The binder covers a patch of the bacterial tRNA threonylcarbamoyladenosine biosynthesis protein TsaE made up of an exposed strand, nearby loops and a helical stretch rich in acidic residues. It is an 85-residue minibinder that lays its third strand alongside the target's.

Target sequence: MSARAFTSNSEADTRAIASRLAAGLAPGVVLLLSGDLGAGKTVFVRGLAEGLGIMADQVTSPTFTLVHEYRGGRLPLIHVDLYRLDRADLDDIGLDQDLAGTGVTAVEWPERLIRRHAGAVAIHLTDLGANRRTVTVEQSGGWPQTSP

Starting binder: QTYYLPIGKVPIEVPMGKESRRILLLIDLDKKDFKEVANYLKKRGGKVRFGPFLVKLRKLEKIPKKKVKKKEDMYRVFLVVRKLN

Predicted structure:
């Protein structure tokens, strides 16, 4: 298990952290984004999109959209928001088929999931006040980047 | 960009931009609109094309009464919308 922490002083910093992480992400990785409302989860996803070469200004919080897949960058970005599901179960609606792919899957509100996703990378955004955040990255068995 | 697709004359909001390829929508409807949408899609084998968009029915369900804040029953439709280009 490894964990790394980054300090962000702005939305731009948060996007930069995510963008740098995205540059090394392997196809098929699942990122589980946790943090309180307003902690910067969607801003982080915009940074992921930027790092993948996807137009970040088109990434919004998809409150009514459960899954949104973007193309046009280095890897597809699959943005999942489970806010509307009280008892989310990927198997119940076949969500696993929507997460299975060759891109980066970023899940907001992953605590709504009933099942654990082995190999997922946990990204936790902690609000420190005064527009500061801590971005903590945890994964079992190391970062899921592929070797060169 | 947002498109409105007339599924059984019920306008369904589809928030797809230039780089969007596929979305899975969760739509809560009253009984009347649910019947319109469900019947329209079922009659067409659960698939319909609107210009560059292919709409596929994923799931239909009645929202449990205990989770509905209104007196009337509410229903949920899950749709997959894909851009075909």

All structures and binding outcomes here are computed predictions, with no experiments behind them.

## Round 1: L24Y

Problem: Binder Leu24 pairs its backbone with target Leu66 and Val67 and rests against both. What does L24Y do to predicted binding?

Solution: It impairs it severely. Tyrosine keeps the pairing and reaches target Leu95 and Asp98, but loses the packing against Leu66. The ring may be too bulky here.

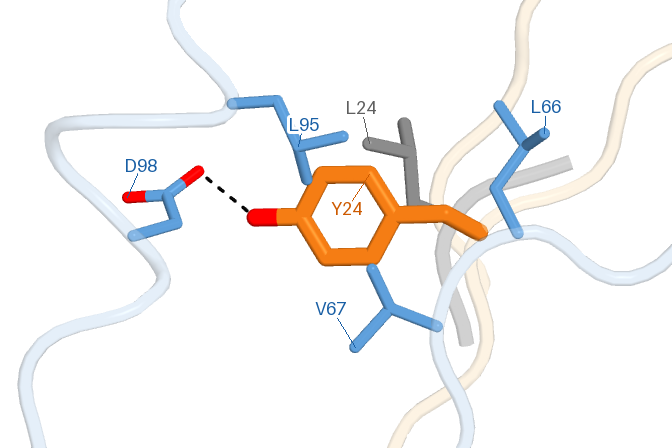
L24Y, with the old side chain gray, the new one orange, and target Leu66, Val67, Leu95 and Asp98 blue. These views use one predicted model apiece and draw its polar contacts as dashes; the discussion ignores those that don't recur across predictions.

## Round 2: S20L

Problem: Binder Ser20, in a loop, touches and hydrogen-bonds to target His68. Is S20L a better binder than the best design so far?

Solution: No, it is predicted to be far poorer. No reliable bound arrangement emerges, so the need for a small polar residue is only an inference.

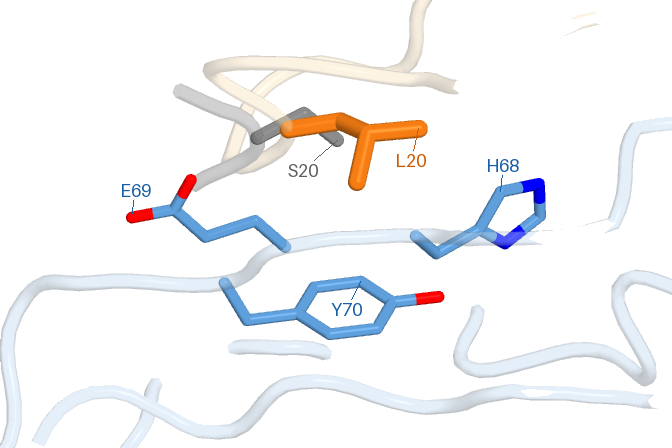
S20L beside target His68, Glu69 and Tyr70.

## Round 3: E19Y

Problem: The binder's loop residue Glu19 touches target Ile54 and Met55, with hydrogen bonds to Met55, Gln58 and Arg71. Does E19Y bind less well?

Solution: No, it is predicted to bind better and is carried forward. Tyrosine keeps only the backbone bond to target Arg71 but extends the packing to Tyr70 and Gly72. Its broad ring probably covers this largely nonpolar patch better.

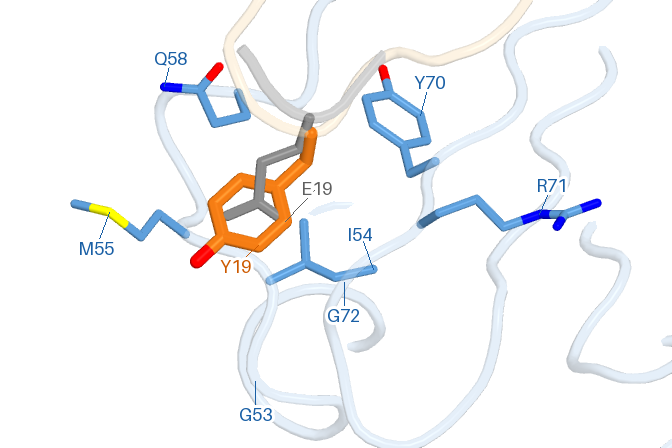
E19Y among target Ile54, Met55, Tyr70 and Gly72.

## Round 4: I27L

Problem: Binder Ile27, on the third strand, has no lasting target contact. After I27L, does binding go down?

Solution: No, predicted binding stays about level, and the mutation is set aside. Leucine finds no partner either, and a new salt bridge from binder Arg76 to target Asp89 brings no evident benefit.

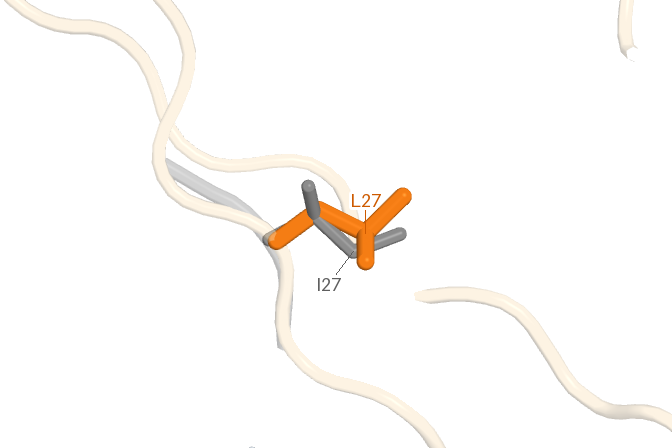
I27L, with no target residue close enough to draw.

## Round 5: Y19N

Problem: Binder Tyr19 covers target Ile54, Met55, Tyr70 and Gly72. Does binding rise after Y19N?

Solution: No, predicted binding falls. Asparagine adds a hydrogen bond to the backbone of target Arg71 but packs against Ile54 alone, suggesting that coverage matters more here than an extra polar bond.

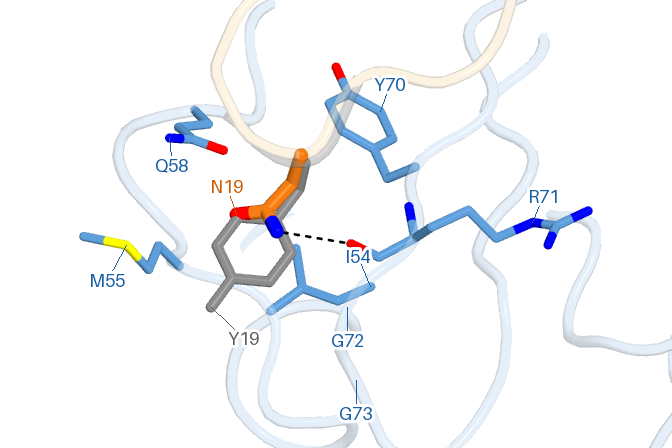
Y19N near target Ile54, Met55, Tyr70 and Arg71.

## Round 6: L24V

Problem: Binder Leu24 lies against target Leu66 and Val67. How does L24V affect binding?

Solution: It has little predicted effect, so leucine stays. Valine, compact and well suited to strands, preserves both pairing and packing. Binder Arg58 and Lys59 lose their salt bridges without apparent net cost.

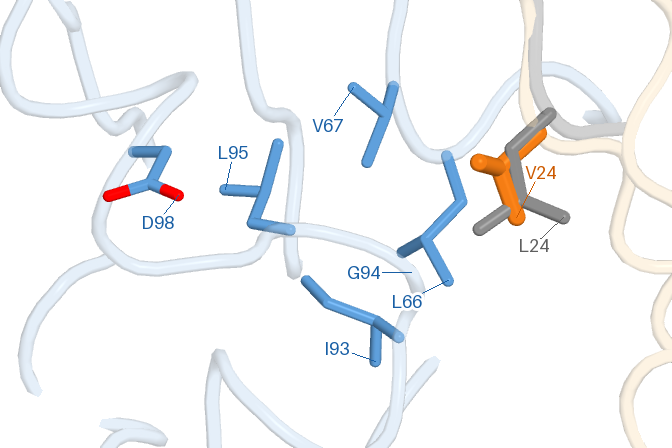
L24V beside target Leu66 and Val67.

## Round 7: Y19E and F50L

Problem: Binder Tyr19 spans the patch around target Tyr70, while binder Phe50, on the fourth strand, has no stable target contact. Do Y19E and F50L make a better binder?

Solution: No, the prediction is much poorer. Glutamate loses target Tyr70 and Gly72, and binder Arg22 loses its salt bridge to target Asp98. Removing the ring probably hurts, though Leu50, still away from the interface, might also unsettle the binder's fold.

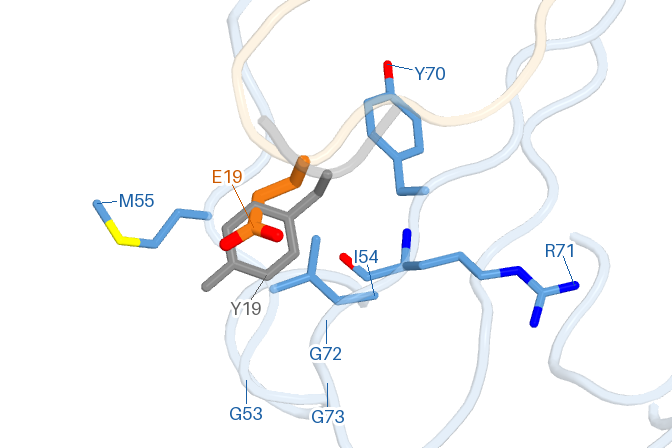
Y19E near target Ile54, Met55, Tyr70 and Gly72.

## Round 8: D28L and K59G

Problem: Binder Asp28 initially paired with target Arg84 but currently has no steady partner, while binder Lys59 forms a salt bridge with target Asp92. Does the variant with D28L and K59G bind less well?

Solution: Yes, far less well in the prediction, which yields no trustworthy complex. Glycine removes a charge and may loosen the fifth strand, but the two mutations' effects cannot be separated.

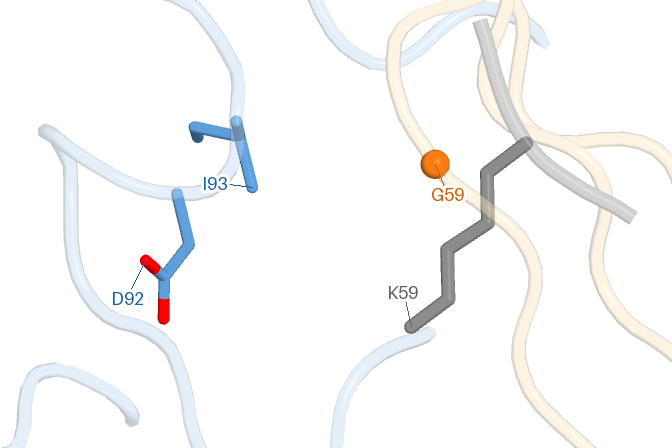
K59G near target Asp92 and Ile93.

## Round 9: L25M

Problem: Binder Leu25, on the pairing strand, touches target Thr65. Does binding drop after L25M?

Solution: No, predicted binding holds roughly level, and leucine remains. Methionine only grazes target Phe64, Thr65 and Leu66, suggesting that this position does not demand a snug fit.

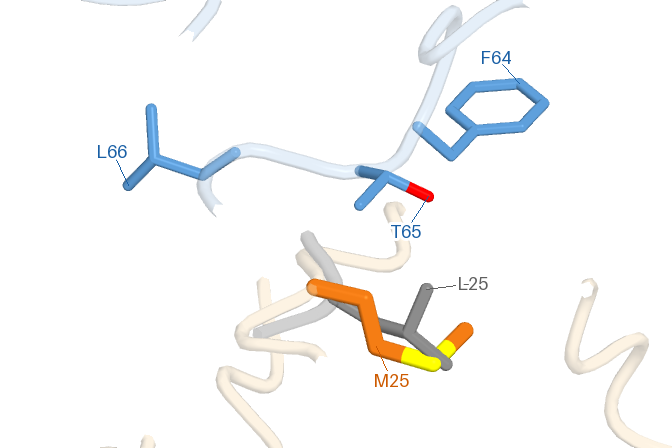
L25M beside target Phe64, Thr65 and Leu66.

## Round 10: F78M

Problem: Binder Phe78, on the sixth strand, presses against target Leu85 and Ile93. Does F78M raise binding?

Solution: No, predicted binding falls. Methionine makes no lasting contact, and binder Arg58 and Lys59 lose their bonds to the target. Those bonds also vanish with the tolerated L24V, so the missing aromatic packing is the likelier cause.

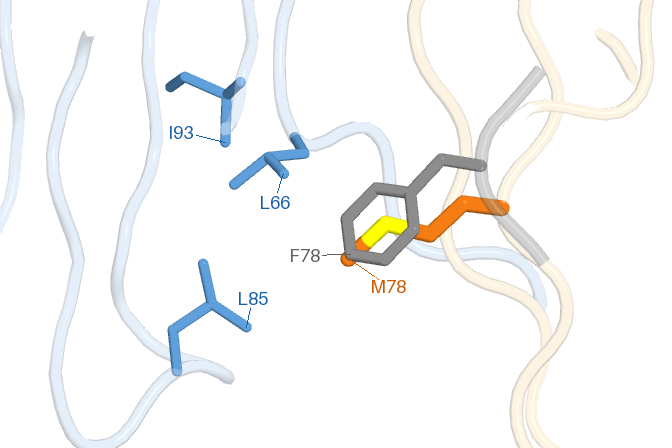
F78M near target Leu66, Leu85 and Ile93.

## Round 11: G17Y

Problem: Binder Gly17 sits in a loop without a regular target partner. What is the effect of G17Y?

Solution: It greatly impairs predicted binding. Tyrosine reaches target Gln58 and His68, while binder Arg58 loses its hydrogen bond to target Ile93. These contacts hardly explain the drop; perhaps the loop needs glycine's flexibility.

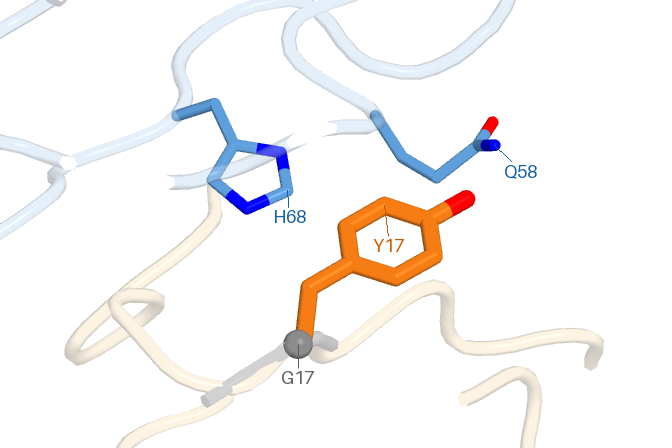
G17Y beside target Gln58 and His68.

## Round 12: Y19P

Problem: Besides its ring contacts, binder Tyr19 makes a backbone hydrogen bond with target Arg71. Is the Y19P version a better binder?

Solution: No, it is predicted to be far poorer. Proline touches target Ile54, Gln58 and Tyr70 but loses Met55, Gly72 and the Arg71 bond. Its rigid backbone, lacking an amide hydrogen, probably compounds the loss of the aromatic ring.

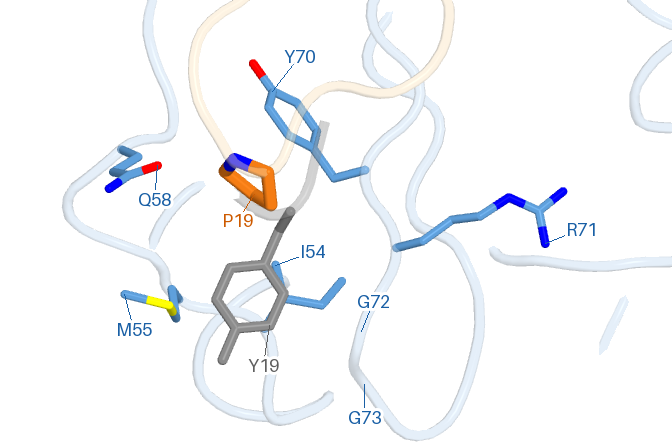
Y19P near target Ile54, Gln58, Tyr70 and Arg71.

## Round 13: D28S and K67R

Problem: Binder Asp28 remains unpaired, and the binder's loop residue Lys67 forms a salt bridge with target Asp86. Does the design bind less well with D28S and K67R?

Solution: No, it is predicted to bind about as well, and neither mutation is kept. Neither new residue holds on to the target. Gains elsewhere, including a salt bridge from binder Arg76 to target Asp89, may compensate.

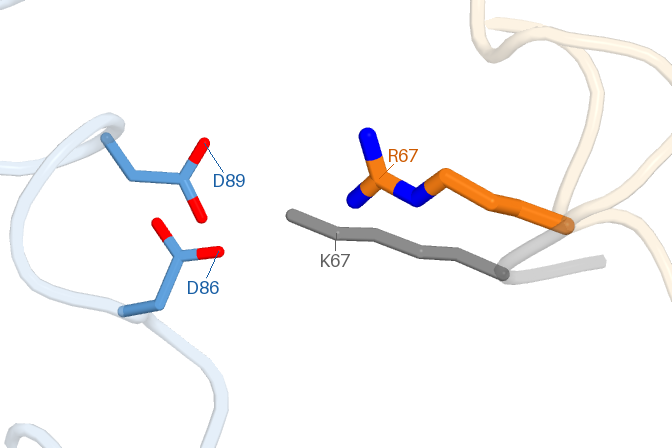
K67R near target Asp86 and Asp89.

## Round 14: L24R

Problem: Binder Leu24 meets target Leu66 and Val67 through both backbone and side chain. After L24R, does binding go down?

Solution: Yes, predicted binding drops sharply. Arginine gains a salt bridge to target Glu69 and hydrogen bonds to Ile93 and Gly94, but loses the backbone pairing and the Leu66 contact. Like tyrosine, it seems too large and polar for this spot.

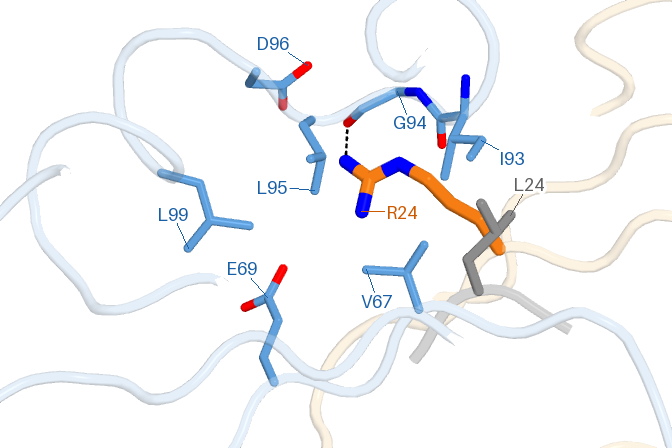
L24R among target Val67, Glu69, Ile93 and Gly94.

## Round 15: L29F

Problem: Binder Leu29, further along the third strand, makes no sustained target contact. Does binding rise with L29F?

Solution: Yes, predicted binding rises, making this the best design so far. Phenylalanine also stays off the target, so the effect is probably indirect. Binder Glu13, Pro15 and Leu26 gain contacts with target Phe64, Pro62 and Arg84, respectively, while packing against target Thr65 is lost. The binder may be settling differently.

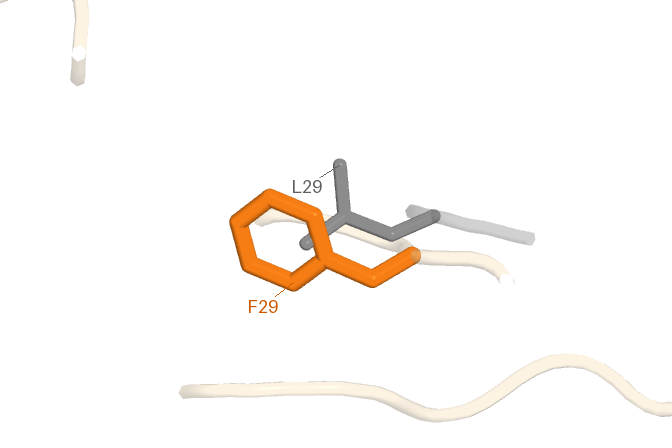
L29F, with no target residue close enough to draw.

## Round 16: E13P and I27L

Problem: Binder Glu13, on the second strand, now touches target Phe64, while binder Ile27 has no steady partner. What do E13P and I27L do together?

Solution: They improve predicted binding, and both are kept. Both new residues lie against target Phe64, plausibly giving its ring more nonpolar surroundings. I27L alone is neutral in round 4, but that design lacks L29F, so neither mutation can take sole credit.

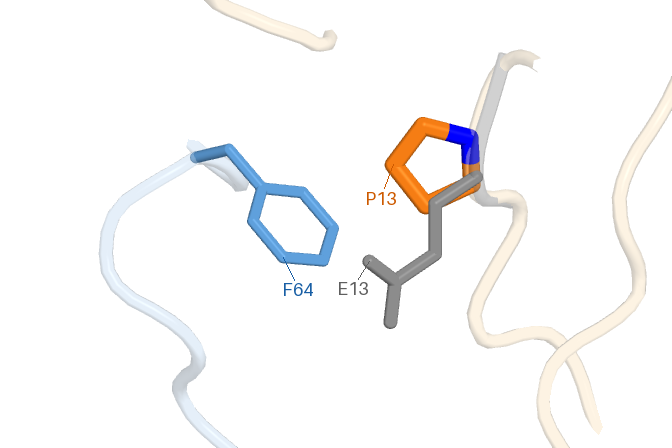
E13P beside target Phe64.

## The resulting design

The best design overall carries E13P, E19Y, I27L and L29F. It has a confidently modelled interface and is predicted to bind far better than the start.

Final binder: QTYYLPIGKVPIPVPMGKYSRRILLLLDFDKKDFKEVANYLKKRGGKVRFGPFLVKLRKLEKIPKKKVKKKEDMYRVFLVVRKLN

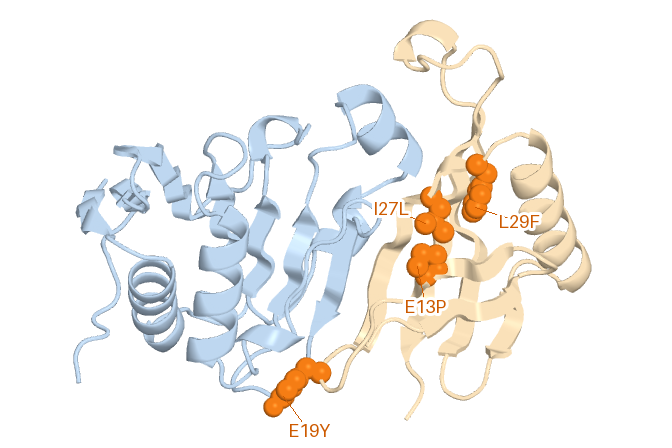
The final complex, with the target pale blue, the binder pale orange and the mutated side chains as orange spheres.

## What TsaE wants from a binder

The predictions favor backbone pairing from binder positions 21, 22, 24 and 26 to target Phe64, Leu66, Val67 and Glu69. Binder position 24 suits a modest hydrophobic side chain, leucine or valine. On either side, aromatic rings fare best among the residues tried: binder Tyr19 over target Ile54, Met55 and Tyr70, and binder Phe78 against target Leu85 and Ile93.

They also favor nonpolar company for target Phe64, supplied by binder Pro13 and Leu27 together, and phenylalanine at binder position 29, which appears to help indirectly. Binder Arg22, Arg58, Lys59 and Lys67 complement the target's acidic residues, although some of these salt bridges seem dispensable.

The predictions argue against bulky replacements for binder Gly17 or Ser20, smaller polar residues or proline at 19, and large polar side chains at 24, even when these offer new hydrogen bonds.